Side-chain replacements in a nanobody directed at a DUF5666 domain

A surface that mixes exposed hydrophobic side chains, acidic residues and accessible backbone poses a chemical problem. A binder must cover the nonpolar parts while supplying partners for the polar groups it takes out of water. Such a site lies across the strands and loops of a DUF5666 domain-containing protein from Candidatus Kaiserbacteria. All structures and binding effects described here are computational predictions, with no experimental measurements behind them.

The target sequence, possibly one domain of the protein, is: MREIHIANNGLMLLRGATVVSNSFGVIRVSMKWGFADFTWQIHTAPGTKFFTSKGEKETVEDIAAGDTVTVTGMLTGNGEEPTIVAEFVSEK

The starting nanobody is: EVQLVESGGGLVQAGGSLRLSCAASGSTIDGSLMGWYRQAPGKQRVVVASIFDADSIFYSNSVKGRFTISRDNAKNTVYLQMNSLKPEDTAVYYCWLIKSGSSSYWGQGTQVTVSS

Predicted structure:
């Protein structure tokens, strides 16, 4: 269910992350994996694409706390909280 | 603070093998998400492999079947065994580590050059 993958284009893929917050397009997600609890900042940009569970386009404002998402993007944030610069965010 | 030091890079002929090591200090690697990414000059960095435990190992399609990531918690080290190397694998390889909570770390990188 919850997985950390590598997408076909070599970007980091977080599958099944739970949205903790969405403050004006700065999204935080949580993944529990074994006994570890990983949190990431998800940075979005005008080019970030958002999709419903049916694959229909939506917007960053549709992402709410408690949602389950899959995030694909570039891993960054050296020395700080891990950050994904998101290319795609898909619900469920 | 956690520090990561990569080693094992070098020049190798196509079809050859190299084993990269990433030694961590300042914290145990147990319970951390670790992996490798690579970046060739003028190219976007791409994630090559990631590992959390024996059941949570993932590879990019470009290296699947040729590269193997592993970890040795007793030596506080992550490895990348790279077989059947191709010129396209030429890049600087970076180890990364994400600790539970809020910290992420990257190494300084090790050069891998595959000649045809």
């Amino acid at each position: 269910m919850r997985e950390i993958h590598i997408a076909n284009n070599g970007l980091m893929l977080l599958r099944g992350a739970t949205v903790v917050s969405n403050s004006f397009g700065v999204i935080r997600v949580s993944m529990k994996w074994g006994f570890a609890d990983f949190t990431w900042q998800i940075h979005t940009a005008p080019g970030t694409k958002f999709f419903t569970s049916k694959g229909e386009k939506e917007t960053v404002e549709d992402i709410a706390a408690g949602d389950t998402v899959t995030v694909t993007g570039m891993l960054t944030g050296n020395g700080e909280e891990p950050t994904i610069v998101a290319e795609f965010v898909s619900e469920k | 603070e956690v520090q990561l030091v990569e080693s094992g890079g070098g020049l190798v002929q196509a079809g050859g093998s190299l084993r990269l090591s990433c030694a961590a200090s300042g914290s145990t690697i147990d319970g951390s998400l670790m992996g490798w990414y690579r970046q060739a000059p003028g190219k976007q960095r791409v994630v090559v492999a990631s590992i959390f435990d024996a059941d949570s190992i993932f590879y990019s399609n470009s290296v699947k079947g040729r590269f193997t990531i592993s970890r040795d918690n007793a030596k506080n080290t992550v490895y990348l065994q790279m077989n059947s190397l191709k010129p396209e694998d030429t890049a600087v390889y970076y180890c990364w580590l994400i600790k539970s909570g809020s910290s992420s770390y990257w190494g300084q990188g090790t050069q891998v050059t595959v000649s045809s």

Numbering runs sequentially along each chain and follows no antibody convention. The nanobody meets the target through its framework and its three variable loops, CDR1, CDR2 and CDR3. Every replacement is in the nanobody, and each candidate is built from and compared with the current lead, initially the starting design.

1. The CDR2 replacements are Phe52 to His and Phe58 to Met. Phe52 rests against target Trp33, Ala36 and Phe38, and Phe58 against target Ile4 and His5. The modelled interface deteriorates sharply, and no reliable complex emerges. Polar histidine may suit the hydrophobic patch poorly, although either change could be responsible.

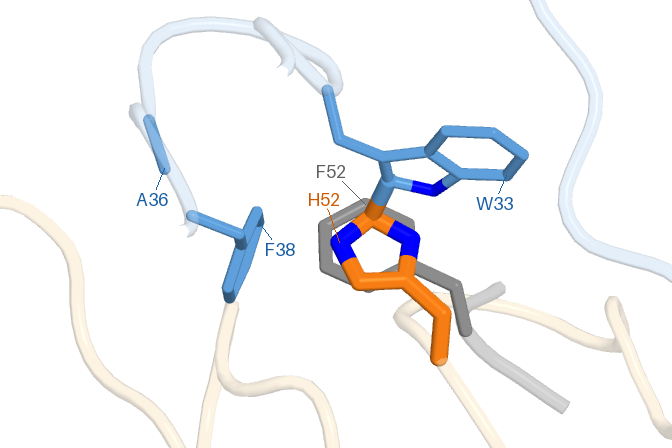
Phe52 to His beside target Trp33, Ala36 and Phe38, with the old side chain gray, the new one orange and target residues blue. Here and below, any dashes link polar atoms that lie close in one sampled model; a bond that most other predictions lack is treated as absent in the text.

2. This candidate combines Leu33 to Phe in CDR1 with Ser56 to Tyr in CDR2. Leu33 nestles among target Ile4, Phe38 and Trp40, while Ser56 touches and hydrogen-bonds to target Trp33. It is less likely to bind, by the model, and its placement is uncertain. One or both rings may be too bulky.

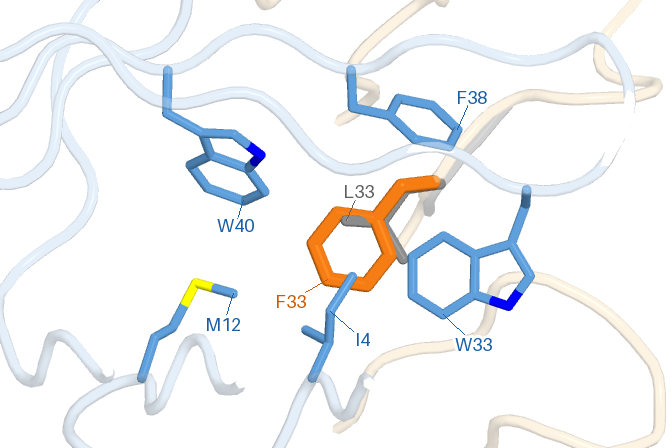
Leu33 to Phe among target Ile4, Met12, Trp33, Phe38 and Trp40.

3. Next come Tyr59 to Met, Ser100 to Lys and Ser104 to Asn. Tyr59 only grazes target Ile6. In CDR3, Ser100 touches target Ala36 and hydrogen-bonds to the Asp37 backbone, while Ser104 touches target Pro82 and bonds to the backbone of Gly77, Gly79 and Glu80. The modelled interface deteriorates greatly, leaving no dependable arrangement to inspect. Larger side chains could disrupt either serine's backbone contacts.

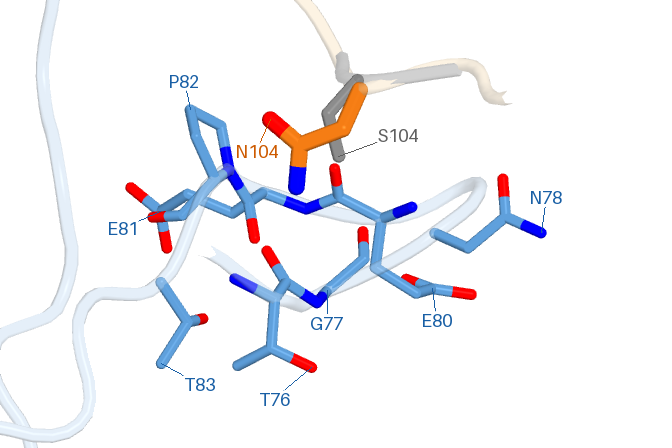
Ser104 to Asn, overlaid on the earlier design's pose, near target Gly77, Glu80 and Pro82.

4. The single replacement Ser102 to Gly alters a residue that lies against target Glu81 and shares a backbone hydrogen bond with it. By the model, binding becomes less likely, and the complex is poorly defined. Glycine can still form backbone bonds, but its flexibility may loosen this stretch of CDR3.

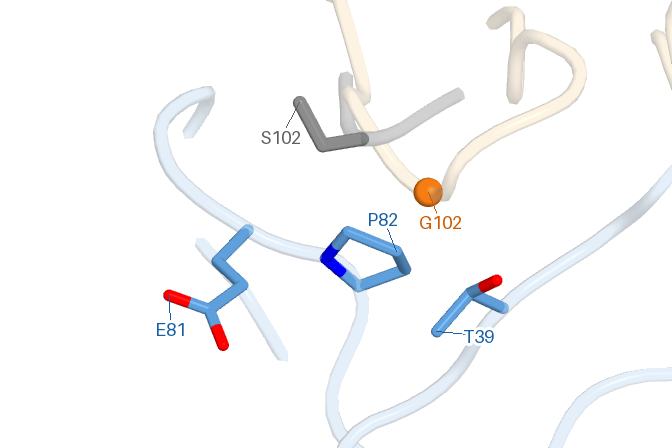
Ser102 to Gly near target Thr39, Glu81 and Pro82.

5. Tyr105 to Thr shortens a CDR3 residue that just brushes target Asn78. This candidate is much less likely to bind, by the model, and cannot be positioned reliably. So faint a contact does not explain the loss; the ring may instead support the nanobody's own loop.

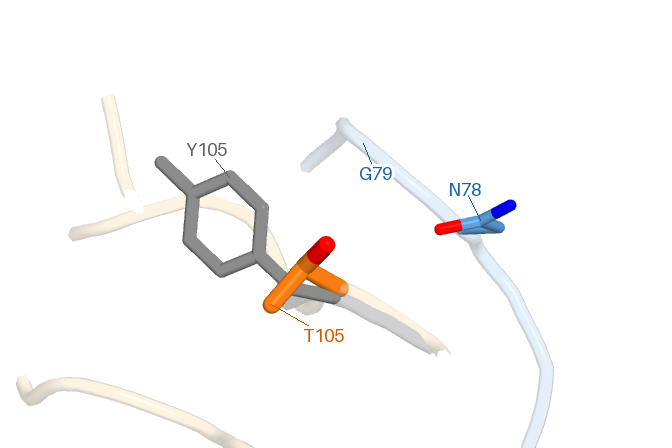
Tyr105 to Thr, overlaid on the earlier design's pose, near target Asn78 and Gly79.

6. Ser104 to Lys changes the serine that bonds to the target's loop backbone beside Pro82. The modelled interface deteriorates severely, with no trustworthy geometry. Although target Glu80 and Glu81 are nearby, lysine probably brings its charge into a partly enclosed space where it is hard to satisfy.

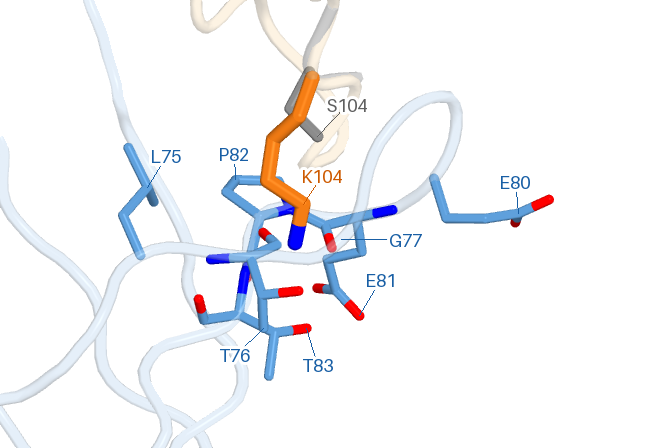
Ser104 to Lys, overlaid on the earlier design's pose, near target Leu75, Glu80, Glu81 and Pro82.

7. The replacements are Ser56 to Met, Phe58 to Asn and Gly101 to Arg. Ser56 bonds to target Trp33, Phe58 covers target Ile4 and His5, and Gly101 pairs backbone to backbone with target Asp37. The modelled interface improves, and this candidate becomes the current lead. Met56 lies against target Ile4 and Trp33. Asn58 hydrogen-bonds to the target's Ile4 backbone and His5, and Arg101 keeps the backbone pairing. Framework Val47 gains contact with target Met12 and Leu75, while Ser104 loses its bond to target Gly79. Methionine may take over the hydrophobic cover as asparagine satisfies the strand backbone, but their contributions cannot be separated from arginine's.

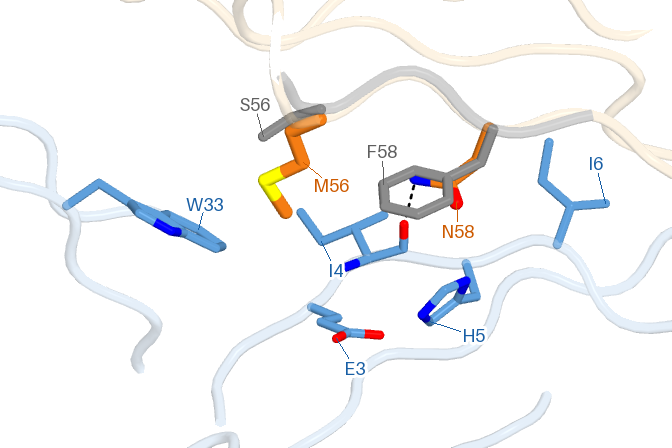
Phe58 to Asn and Ser56 to Met beside target Glu3, Ile4, His5, Ile6 and Trp33.

8. Phe52 to Val is paired with Ser104 to Leu. Phe52 touches target Trp33, Ala36 and Phe38, and Ser104 touches target Pro82 and bonds to the Glu80 backbone. The result is more likely to bind, by the model, and both replacements are carried forward. Leu104 fits against target Leu75, Thr76, Gly77 and Pro82, making backbone bonds with Gly79 and Glu80. Val52 still meets target Trp33 and Phe38, and neighbouring Asp53 now hydrogen-bonds to that tryptophan. Val47's new contacts and Asn58's bond to target His5 disappear. Leucine plausibly fills space that serine left open, and valine may make room for Asp53; either could account for the gain.

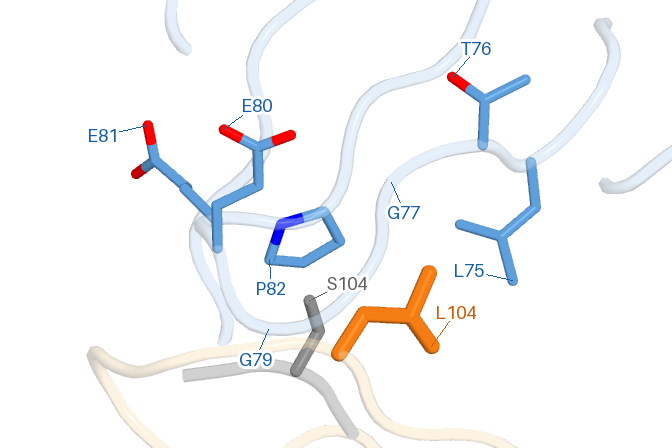
Ser104 to Leu among target Leu75, Thr76, Gly77, Gly79, Glu80 and Pro82.

9. Ser102 to Gly is tried in this new background, where the serine only skims target Glu81 and Pro82. The modelled interface improves, making this candidate the current lead. Glycine's contacts are equally faint. Framework Arg45 gains a hydrogen bond to the target's Leu75 backbone, while Arg101 loses a salt bridge with target Asp37. The contacts offer no clear explanation, but flexibility may cost less now that position 102 no longer bonds to the target as it did before candidate 4.

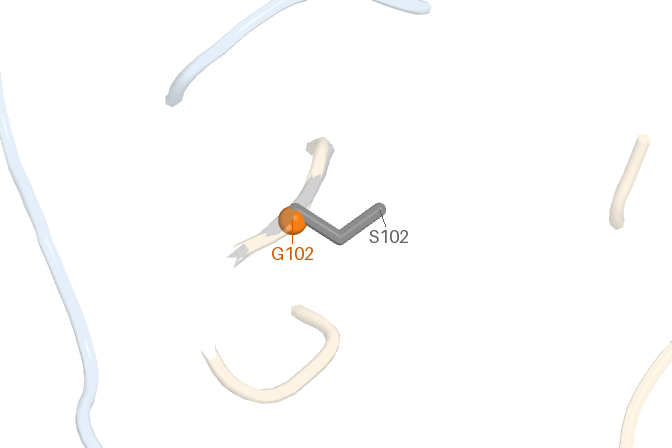
Ser102 to Gly, with no target residue close enough to be drawn.

10. This candidate carries Asp53 to Asn, Met56 to Asn and Arg101 to Gly. Asp53 bonds to target Trp33, Met56 spans target Glu3, Ile4 and Trp33, and Arg101 lies along target Asp37. The model makes it less likely to bind. Both asparagines retain only glancing contacts, Val52 loses target Phe38, and Gly101 keeps just the backbone bond. A looser CDR2 hold around the tryptophan is a likely cause, though losing the arginine may contribute.

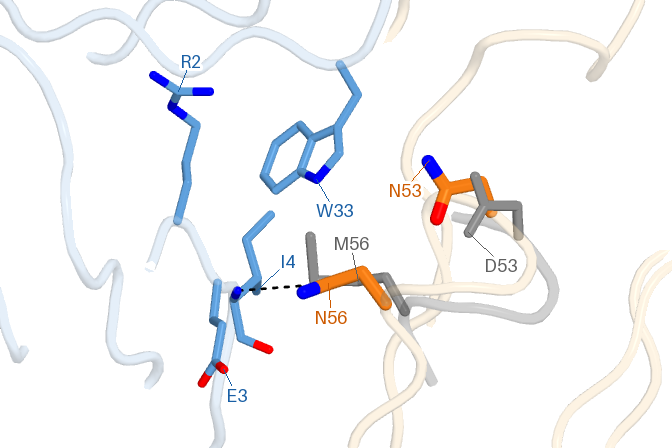
Met56 to Asn and Asp53 to Asn near target Arg2, Glu3, Ile4 and Trp33.

11. Adjacent CDR3 residues change together: Gly102 to Arg, Ser103 to Tyr and Leu104 to Val. Gly102 hardly reaches the target, Ser103 touches target Gly79 and Glu80, and Leu104 sits between target Leu75 and Pro82. The modelled interface deteriorates markedly, and no convincing complex forms. The larger residues may crowd the loop, while valine may lack leucine's reach.

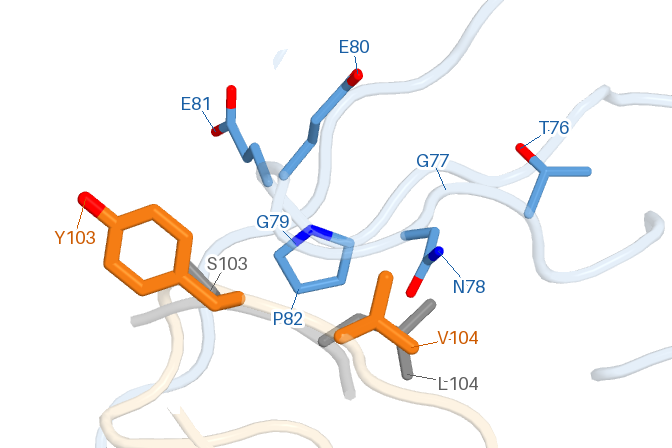
Leu104 to Val and Ser103 to Tyr beside the target segment from Thr76 to Pro82.

12. Tyr59 to Trp accompanies Leu104 to Asn. Tyr59 lightly touches target Ile6, and Leu104 contacts target Leu75, Thr76, Gly77 and Pro82. Binding is far less likely, by the model. Trp59 remains peripheral. Asn104 keeps the backbone pairing and adds hydrogen bonds to the target's Thr76 and Gly77 backbone, but loses Leu75. Those bonds probably fail to repay the lost hydrophobic contact, although tryptophan may share the blame.

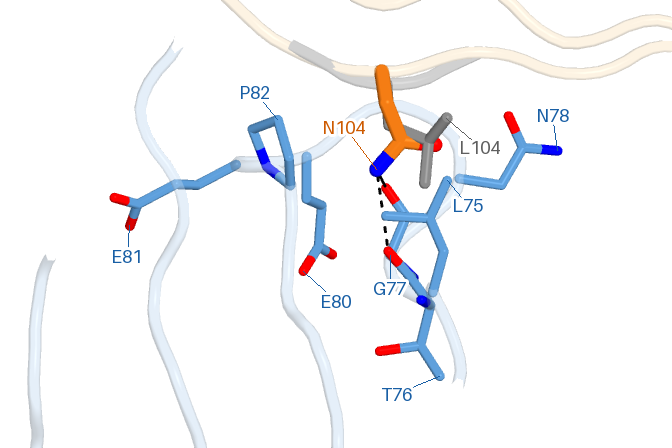
Leu104 to Asn near target Leu75, Thr76, Gly77, Glu80 and Pro82.

13. The replacements are Asp55 to Gln, Ser100 to Arg and Arg101 to Pro. Asp55 grazes target Trp33, Ser100 touches target Ala36, and both Ser100 and Arg101 bond to the target's Asp37 backbone. The modelled interface deteriorates steeply, and the nanobody's position becomes unreliable. Proline has no backbone NH to donate and arginine is much larger than serine, so either could disturb this pairing.

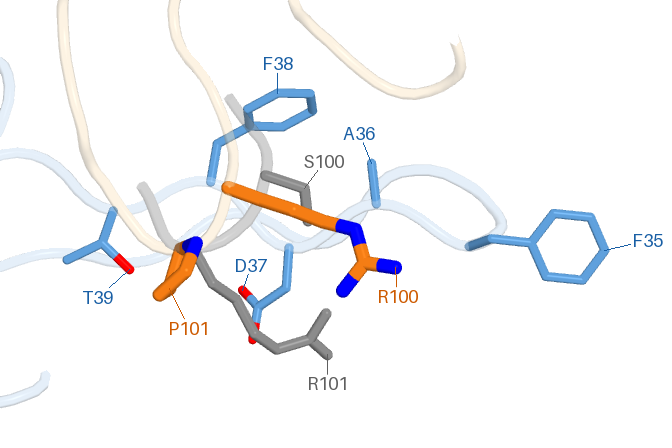
Ser100 to Arg and Arg101 to Pro along target Phe35 to Thr39.

14. Leu104 to His alone changes the side chain lodged between target Leu75 and Pro82. This candidate is less likely to bind, by the model. Histidine keeps leucine's contacts and adds hydrogen bonds to the target's Thr76 and Gly77 backbone. Framework Trp106 gains a backbone bond to target Asn78 but loses contact with Leu75. Burying a polar ring and disturbing the tryptophan may cost more than the new bonds return.

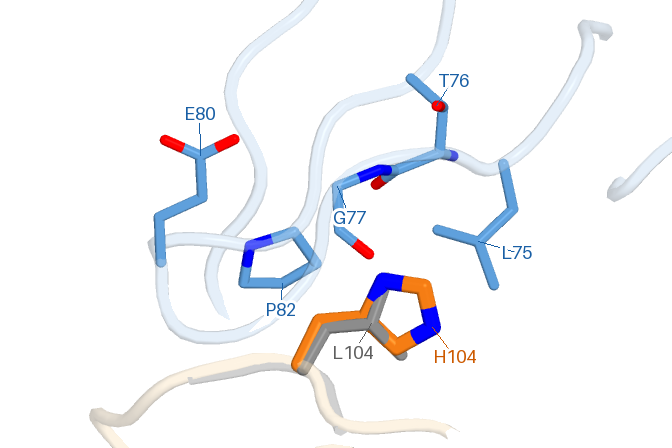
Leu104 to His among target Leu75, Thr76, Gly77, Glu80 and Pro82.

15. Leu33 to Ile is combined with Leu104 to Arg. The first leucine contacts target Ile4, Phe38 and Trp40, and the second target Leu75 through Gly77 and Pro82. The modelled interface deteriorates substantially, with no credible binding geometry. Arginine probably meets the same difficulty as lysine in candidate 6, though isoleucine's different branching may also matter.

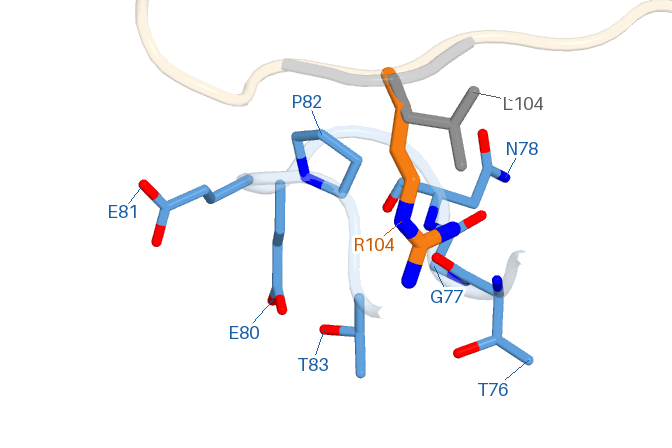
Leu104 to Arg, overlaid on the earlier design's pose, near target Thr76, Gly77, Glu80 and Pro82.

16. This candidate has Val52 to Phe, Met56 to Asn and Leu104 to Ser. Val52 touches target Trp33 and Phe38, Met56 covers target Glu3, Ile4 and Trp33, and Leu104 reaches target Leu75. By the model, it is less likely to bind. Phe52 regains target Ala36, but Asn56 scarcely meets Trp33, and Asp53 loses its hold on that ring. Ser104 keeps the backbone bonds, yet neither it nor Ile98 touches target Leu75. Thinner cover of both hydrophobic patches probably explains the decline.

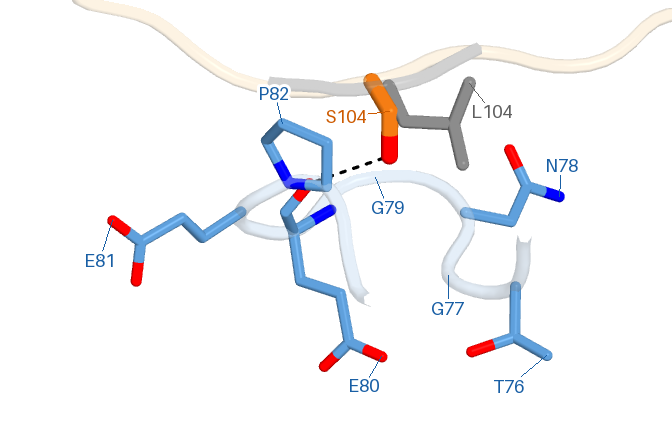
Leu104 to Ser beside the target segment from Thr76 to Pro82.

The best design overall is candidate 9, which carries Phe52 to Val, Ser56 to Met, Phe58 to Asn, Gly101 to Arg, Ser102 to Gly and Ser104 to Leu. Its interface is confidently predicted, and by the model it is far more likely to bind than the starting nanobody.

Its sequence is: EVQLVESGGGLVQAGGSLRLSCAASGSTIDGSLMGWYRQAPGKQRVVVASIVDADMINYSNSVKGRFTISRDNAKNTVYLQMNSLKPEDTAVYYCWLIKSRGSLYWGQGTQVTVSS

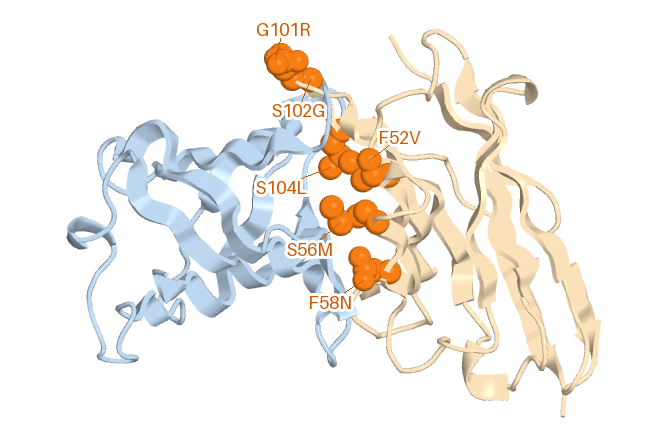
The final complex, with the target pale blue, the nanobody pale orange and side chains that differ from the start as orange spheres.

For this target, the predictions favor aliphatic cover of two hydrophobic patches. Nanobody Leu33, Val52 and Met56 cover the one formed by target Ile4, Trp33, Phe38 and Trp40. Nanobody Trp96, Ile98, Leu104 and Trp106 gather around target Leu75, with Ile98 and Leu104 also reaching Pro82. Around these patches, hydrogen bonds hold the target's backbone: Val47 with target Gly10, Asn58 with Ile4, Ser100 and Arg101 with Asp37, and Leu104 with Gly79 and Glu80. Asp53 supplies a polar partner for the target's tryptophan.

The predictions also favor keeping Tyr105, and favor Gly102 only in the remodelled background. Changes made in combination suggest, less firmly, avoiding aromatic bulk at nanobody position 33, asparagine at 56, long basic residues at 100 and proline at 101. The clearest preference is at position 104, where the predictions favor leucine over polar or charged side chains, even those that add hydrogen bonds.